# Designing an antibody Fv against KhpA

The target is the RNA-binding protein KhpA from the Parcubacteria group: MATEEQKFLEGLIKRLVNKPDKVKISRTVNEKGVLLTVKVDPEDVGILIGKQGRHIKEIRQLVRLIGLKNKAFVSVRLEQPVQP

The starting Fv, with heavy (H:) and light (L:) chains each numbered sequentially, is: VH: QVQLVQSGAEVKKPGSSVKVSCKASGGDANLNEAGWVRQAPGQGLEWVGSVSLSLSETNYARKFQGRVTITADKSSNIAYMELTSLRFEDTAVYYCARLRLVVEVGPHRKVYFTMEVWGQGTTVTVSS VL: QSALTQPPSASGSPGQSVTISCTGTYNDNGQLDYVSWYQQHAGKVPKLMIFENSKRPSGVPDRFSGSKSGNTASLTVSGLQAEDEADYYCSSTDTSTRRIVFGGGTKLTVL

Computed backbone of the complex, before any changes:
Amino acid sequence: MATEEQKFLEGLIKRLVNKPDKVKISRTVNEKGVLLTVKVDPEDVGILIGKQGRHIKEIRQLVRLIGLKNKAFVSVRLEQPVQP
Amino acid sequence: QVQLVQSGAEVKKPGSSVKVSCKASGGDANLNEAGWVRQAPGQGLEWVGSVSLSLSETNYARKFQGRVTITADKSSNIAYMELTSLRFEDTAVYYCARLRLVVEVGPHRKVYFTMEVWGQGTTVTVSS
Amino acid sequence: QSALTQPPSASGSPGQSVTISCTGTYNDNGQLDYVSWYQQHAGKVPKLMIFENSKRPSGVPDRFSGSKSGNTASLTVSGLQAEDEADYYCSSTDTSTRRIVFGGGTKLTVL
Repeated sequence: MATEEQKFLEGLIKRLVNKPDKVKISRTVNEKGVLLTVKVDPEDVGILIGKQGRHIKEIRQLVRLIGLKNKAFVSVRLEQPVQP
Repeated sequence: QVQLVQSGAEVKKPGSSVKVSCKASGGDANLNEAGWVRQAPGQGLEWVGSVSLSLSETNYARKFQGRVTITADKSSNIAYMELTSLRFEDTAVYYCARLRLVVEVGPHRKVYFTMEVWGQGTTVTVSS
Repeated sequence: QSALTQPPSASGSPGQSVTISCTGTYNDNGQLDYVSWYQQHAGKVPKLMIFENSKRPSGVPDRFSGSKSGNTASLTVSGLQAEDEADYYCSSTDTSTRRIVFGGGTKLTVL
């Protein structure tokens, strides 16, 4: 079941990238807290990171605020696909 | 499936420069993240440096700082490594690799690279 | 100065298990993490065997497994076969510099 922070992140990412149909988001809980993993087309990675990482930091802060009710540590992970 | 093809072997004199190219072809042929690793005869793998177009960064191993320039051309999917002021100890096989990038942002931003695909290697020999 | 230490050699007989260690520290007294392992047969290019401590790329046999505890990562090769004879390198990214670091390599011999 997708959580509020996951739904928000997916909606936001799809509006920011050039290939929204390639966006996949998953959620895991680990020792560091909640991890939201974002997979996008390789050409969209730089758009989400932004200069000096400003965009990805802002995105994470917004996602954290959405999920704040449970005071979980939320991390956002952006990864390129693994080659077969 | 992506393949990386490097330029041919080079024989150079001490004090000169070498520029090695690495072209991605096949499947998803991007080189948005490219790294260079060398291996001297009988030795292990040694990191030279990288370029990341996604991060708008280059990173060079300390021993190569000031002597190496690594670039990538997004439109052609070619990465280059130029090493200047060559010495005898620079004799090695130079591999390019496509790097898989992971960026994880929590309280701090962390960046991880994995060499997912390797080129065939380019032998650079420095001799008089 | 390598930040990652591996034994220079390891050996086992066919069918046995061998574990290769990779120990290090880097940046800010942080723990070793996101370790990759590469296999290199003599005269060949390296091949990615394990990434993110324990994940296998498609096509890598499941007898290759990776793990991490504290500042030590391990590559375990079970059901050892003659073709596993190769050099094995661990690698990690120094998060403070974003430079990649390799271990010194381990020559695995199949007896």

Every structure here, and every gain, loss or tie in binding, is computed rather than measured.

## Around Pro42 and Arg60

Q: Suppose we swap in H:D28R. Is that a predicted upgrade for binding?

A: No, more of a wash. In CDR-H1, H:Asp28 only grazes the target's Pro42 and Gln83 (target residues carry no prefix). Arginine rests against Pro42, apparently to little benefit. The starting design remains our template, the best design so far.

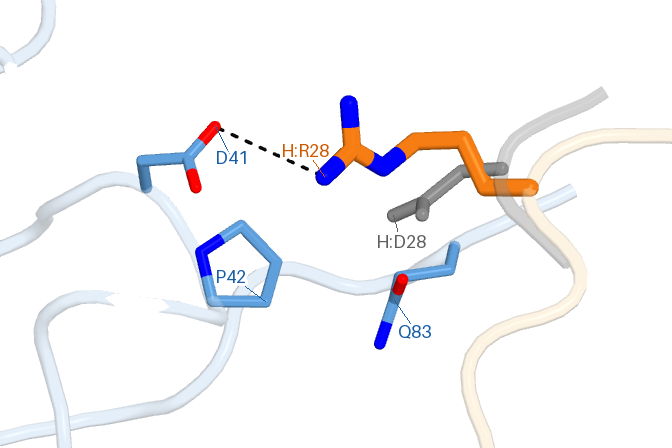
H:D28R near Asp41, Pro42 and Gln83, with the old side chain gray, the new one orange and target residues blue. In every panel, a dashed line is a polar contact in that particular model; only those that persist from model to model count as bonds in the text.

Q: Does the H:V105F/L:F51E mutant hold the target more tightly?

A: Seemingly not; its predicted grip is far looser. In CDR-H3, H:Val105 lies against Ile56 and Arg60 and pairs its backbone with Val76, while framework L:Phe51 covers Val82. The mutant yields no reliable bound structure, so crowding by the new ring and a charge beside Val82 are only possible explanations.

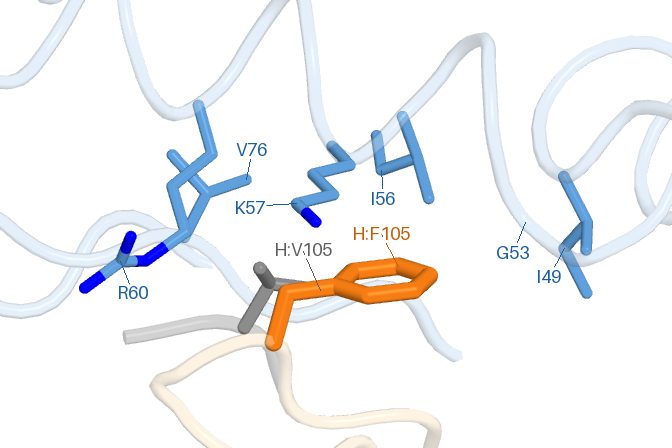
H:V105F with Ile49, Gly53, Ile56, Lys57, Arg60 and Val76.

Q: Is H:N32L expected to bind worse?

A: No, far better. Where H:Asn32 in CDR-H1 hydrogen-bonds to Glu43, leucine nestles against both Pro42 and Glu43. Elsewhere, H:Arg98 gains a hydrogen bond to Gln83 and H:Arg100 settles against Gln80. Covering the nonpolar proline ring probably repays the lost bond. This becomes the template.

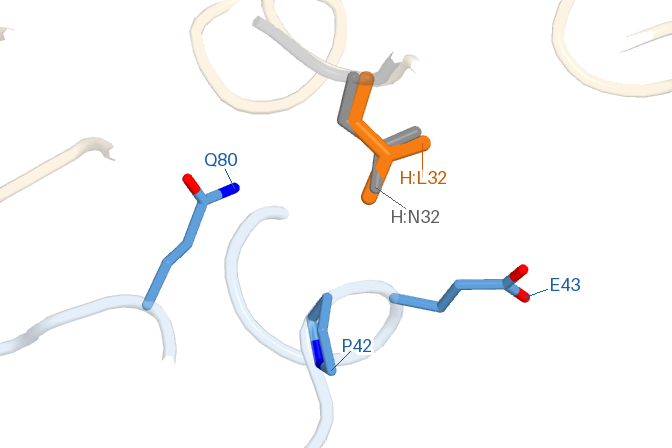
H:N32L with Pro42, Glu43 and Gln80.

Q: Would swapping in H:P107G upgrade the modelled binding?

A: No, it changes little. H:Pro107 in CDR-H3 leans on Phe73, whereas glycine merely brushes Arg60. The Phe73 contact looks dispensable, and the template stays.

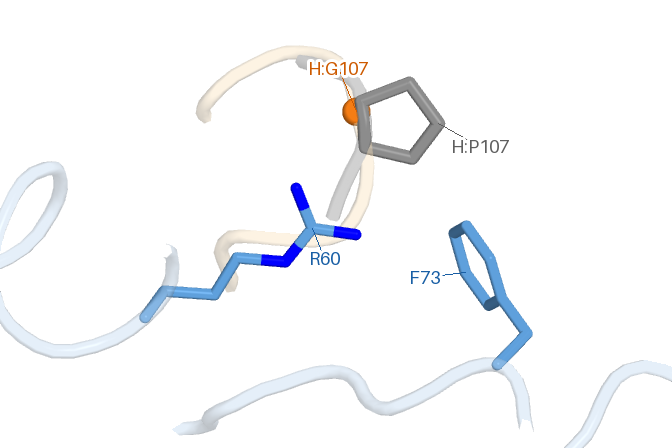
H:P107G with Arg60 and Phe73.

Q: Does H:N30H/H:E116Q hold on more tightly?

A: Seemingly yes, in the prediction. In CDR-H1, histidine lies against Pro42, which H:Asn30 hardly reaches. At the base of CDR-H3, glutamine keeps the Gln83 contact of H:Glu116, adds Val82 and hydrogen-bonds to the Gln83 backbone. Its amide can donate a hydrogen bond, which a carboxylate cannot. Either swap may be responsible, and both join the template.

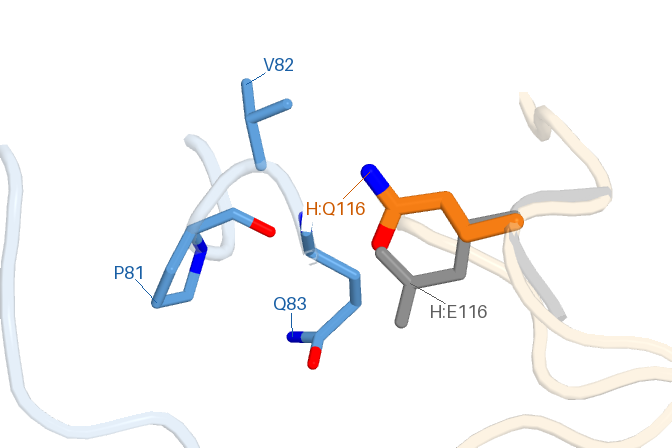
H:E116Q with Pro81, Val82 and Gln83.

Q: Is H:G106R predicted to bind worse?

A: No, about equally. The backbone of H:Gly106 in CDR-H3 hydrogen-bonds to Arg60. Arginine gives that up and lies against Leu35 and Ser75, apparently an even trade. We keep glycine.

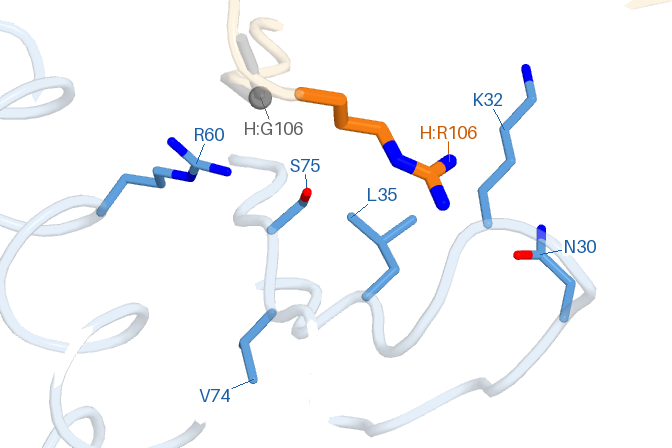
H:G106R with Asn30, Lys32, Leu35, Arg60, Val74 and Ser75.

## CDR-H3 and its light-chain neighbours

Q: Suppose we swap in H:R100K. Is that a computed upgrade?

A: No, a downgrade. H:Arg100 in CDR-H3 forms a salt bridge with Glu79, hydrogen-bonds to the Gln80 backbone and packs against Gln80 and Val82. Lysine retains the salt bridge but loses the rest, and L:Phe51 parts from Val82. Charge alone seems insufficient; arginine's longer reach and flat, hydrogen-bonding tip probably matter. The template stands.

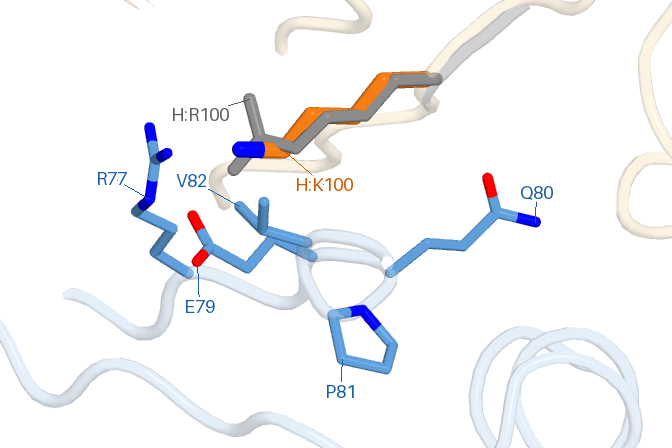
H:R100K with Arg77, Glu79, Gln80, Pro81 and Val82.

Q: Does H:V105L/H:Q116E grip the target more tightly?

A: Seemingly not; the modelled grip loosens. Leucine preserves the contacts of H:Val105 and adds packing against Val76. Restoring glutamate at H:116 loses the Val82 packing and the bond to the Gln83 backbone. That is the likelier cause, though leucine is not tested alone. Neither swap is kept.

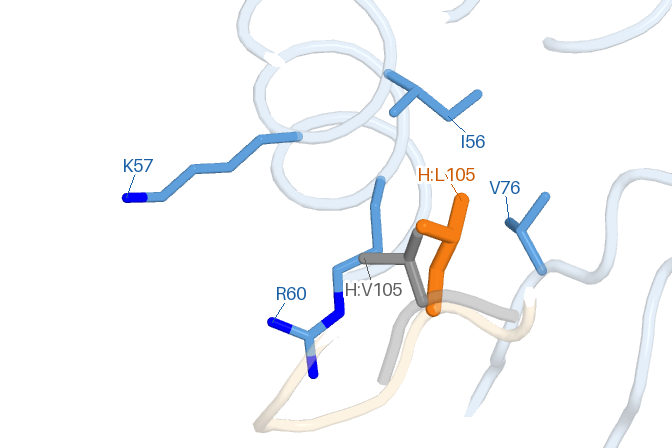
H:V105L with Ile56, Lys57, Arg60 and Val76.

Q: Is H:R100K/H:P107G expected to bind worse?

A: Yes, worse. Lysine again misses Gln80 and Val82, and here it also lacks the Glu79 salt bridge. H:107 makes only glancing contact as either proline or glycine. The earlier single swaps point to lysine as the cause, and the template is unchanged.

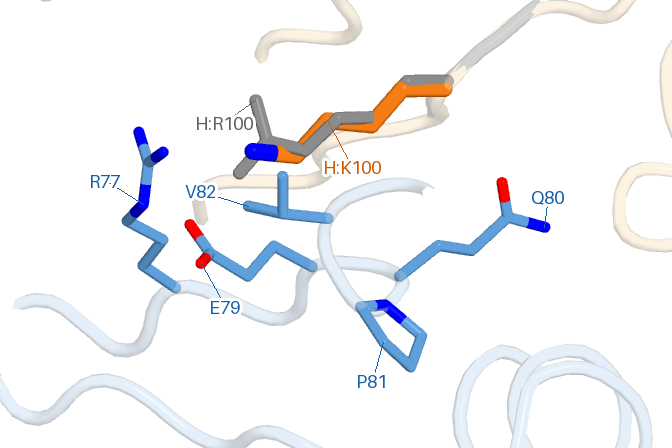
H:R100K with Arg77, Glu79, Gln80, Pro81 and Val82.

Q: Would H:R109K/L:S58N be an upgrade in predicted binding?

A: No, it is roughly a tie. H:Arg109 in CDR-H3 skims Gln52 and Gly53, while lysine puts its positive charge near Lys57. In CDR-L2, serine and asparagine alike scarcely reach Pro84. Neither swap adds a firm contact, and neither is kept.

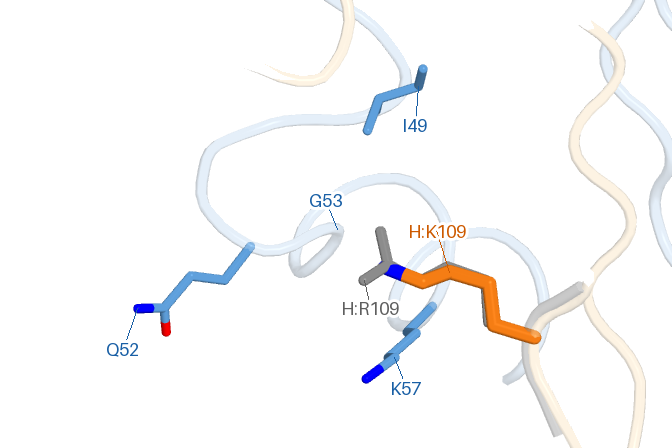
H:R109K with Ile49, Gln52, Gly53 and Lys57.

Q: Does H:P107I/L:F51M hold on more tightly?

A: Seemingly not; its computed grip stays similar. Isoleucine reaches Phe73, which H:Pro107 no longer contacts in this template, and methionine covers Val82 as L:Phe51 does. Both sites appear to tolerate another nonpolar shape. The template stays.

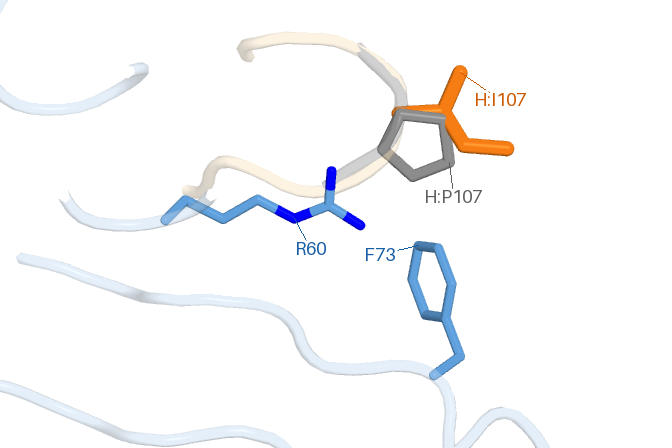
H:P107I with Arg60 and Phe73.

## The base of CDR-H3 and nearby loops

Q: Is H:L32K/H:R98T predicted to bind worse?

A: Yes, worse. Lysine gains a salt bridge with Glu43 but gives up the hold of H:Leu32 on Pro42, and H:His30 loses Pro42 too. Threonine lacks the hydrogen bond that H:Arg98 makes to Gln83. The salt bridge apparently cannot offset these combined losses, so both swaps are dropped.

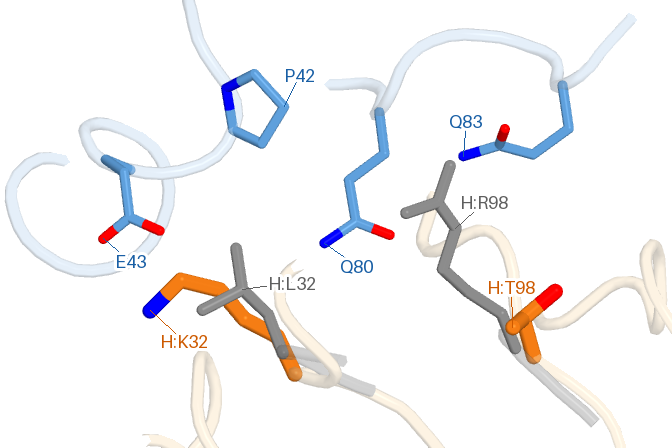
H:L32K/H:R98T with Pro42, Glu43, Gln80 and Gln83.

Q: Suppose we swap in H:L99N/H:R100L. Does the model call that an upgrade?

A: No, a downgrade. H:99 hardly meets Gln80 as either leucine or asparagine. Leucine at H:100 still touches Val82 but cannot make arginine's bonds to Glu79 and Gln80, and H:Glu33 also lets go of Gln80. Losing this polar network plausibly explains the result. The template stands.

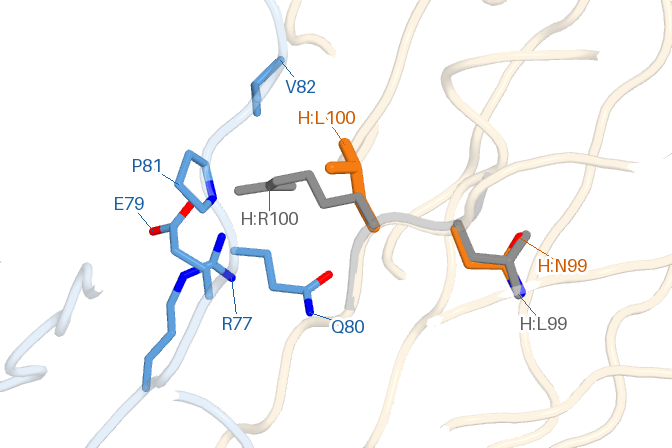
H:L99N/H:R100L with Arg77, Glu79, Gln80, Pro81 and Val82.

Q: Does H:Q116M grip more tightly?

A: Seemingly not; the predicted grip is much the same. Methionine keeps the Val82 packing of H:Gln116 while losing Gln83, hydrogen bond included. That bond thus seems optional, and a neutral side chain reaching Val82 may be enough. Glutamine stays.

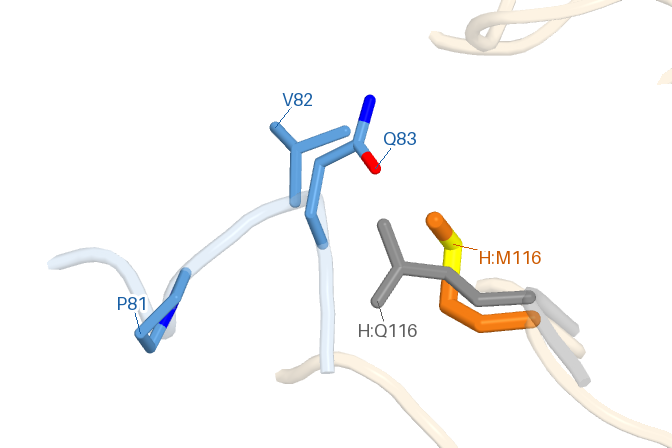
H:Q116M with Pro81, Val82 and Gln83.

Q: Is H:L101S/H:V103F expected to bind worse?

A: Yes, far worse. These CDR-H3 positions keep their backbone bonds to Gln80 and Leu78, respectively. Serine loses the packing of H:Leu101 against Gln80, and H:Glu33 loses Gln80 as well. Phenylalanine adds contacts with Val45, Ile49 and Leu78 that H:Val103 lacks. Uncovering Gln80 or wedging in a large ring could each be costly, and we keep neither swap.

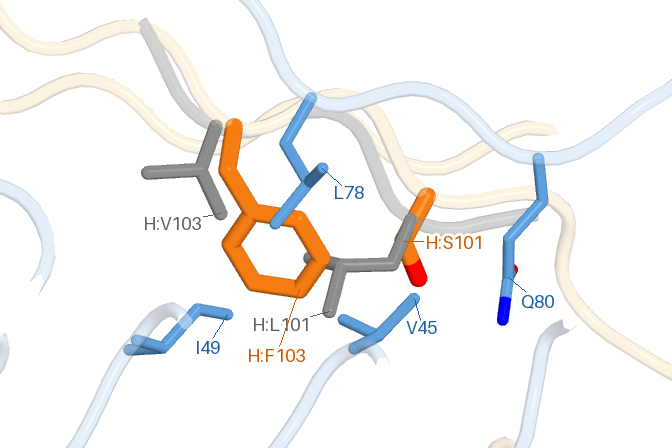
H:L101S/H:V103F with Val45, Ile49, Leu78 and Gln80.

Q: Would H:R100Y/H:Q116D upgrade the modelled binding?

A: No, it is a large downgrade. Tyrosine hydrogen-bonds to Glu79 and packs against Glu79, Gln80 and Val82, but lacks arginine's salt bridge and its bond to the Gln80 backbone. The short, charged aspartate loses glutamine's hold on Val82 and Gln83. Both swaps probably contribute, and the template is unchanged.

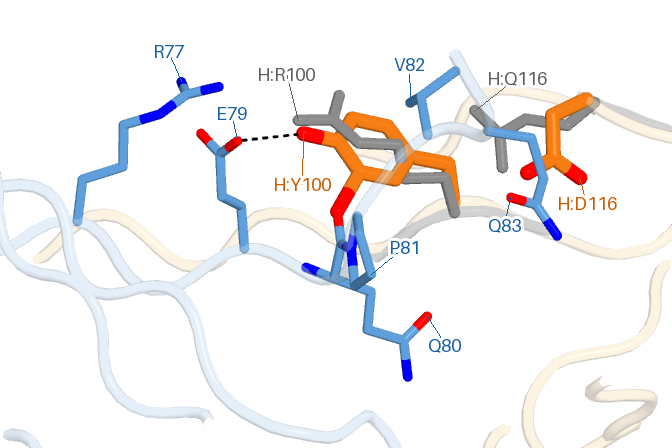
H:R100Y/H:Q116D with Arg77, Glu79, Gln80, Pro81, Val82 and Gln83.

Q: Does H:S56R/H:R109M hold on more tightly?

A: Seemingly yes; the computed grip improves. H:Ser56 in CDR-H2 has no lasting contact, whereas arginine reaches Lys51 and packs against it. Methionine lies against Gly53 and Lys57, where H:Arg109 only skims the surface. A neutral chain may suit the neighbourhood of Lys57 better than arginine or lysine, but the two swaps cannot be credited separately. Both are kept.

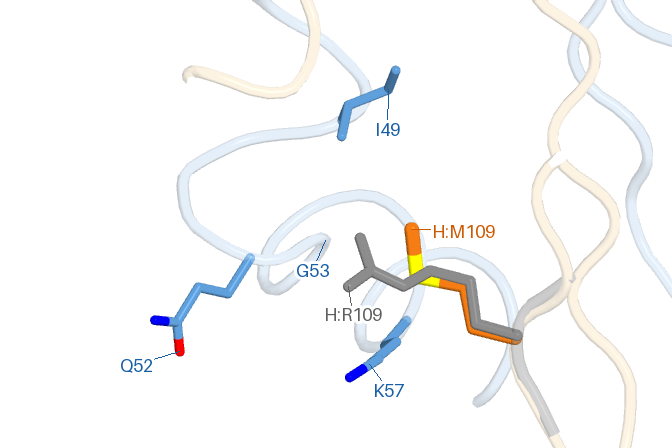
H:R109M with Ile49, Gln52, Gly53 and Lys57.

## The interface as a whole

The best design carries H:N30H/H:N32L/H:S56R/H:R109M/H:E116Q. It is predicted to bind far better than the start, with a confidently modelled interface.

Its sequence is: VH: QVQLVQSGAEVKKPGSSVKVSCKASGGDAHLLEAGWVRQAPGQGLEWVGSVSLSLRETNYARKFQGRVTITADKSSNIAYMELTSLRFEDTAVYYCARLRLVVEVGPHMKVYFTMQVWGQGTTVTVSS VL: QSALTQPPSASGSPGQSVTISCTGTYNDNGQLDYVSWYQQHAGKVPKLMIFENSKRPSGVPDRFSGSKSGNTASLTVSGLQAEDEADYYCSSTDTSTRRIVFGGGTKLTVL

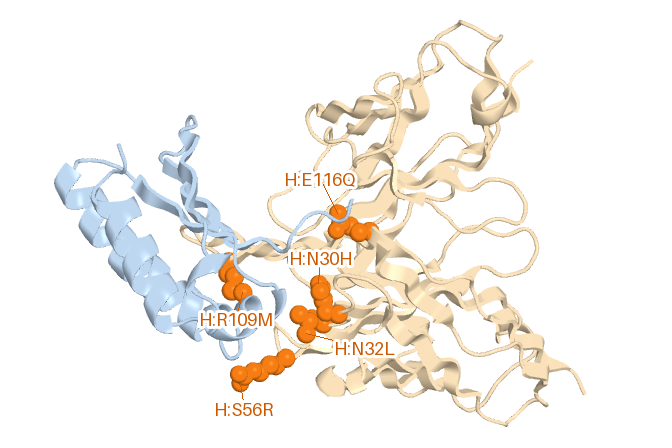
The final complex, with the target pale blue, the binder pale orange and side chains that differ from the start as orange spheres.

The predictions favor a CDR-H3 that runs alongside the target's strand, with the backbones of H:Val105, H:Val103 and H:Leu101 bonded to Val76, Leu78 and Gln80. Aliphatic side chains appear to suit these positions. Mutants with phenylalanine at H:103 or H:105 fare far worse, although each carries a second swap.

They also favor arginine at H:100, where it engages Glu79, Gln80 and Val82 together; every mutant replacing it loses ground. Leucine at H:32, covering Pro42 and Glu43, gives the clearest gain from a single swap. Near Val82, the preference is for glutamine or methionine at H:116 and a nonpolar residue at L:51, and acidic side chains look best avoided at both.

At the edges, H:His30 on Pro42, H:Arg56 on Lys51 and H:Met109 on Gly53 and Lys57 are favored as members of paired swaps, while H:28, H:106 and H:107 tolerate the changes tried. Above all, the predictions discourage giving up the contacts with Pro42, Gln80 and Val82, even for a new salt bridge or more packing elsewhere.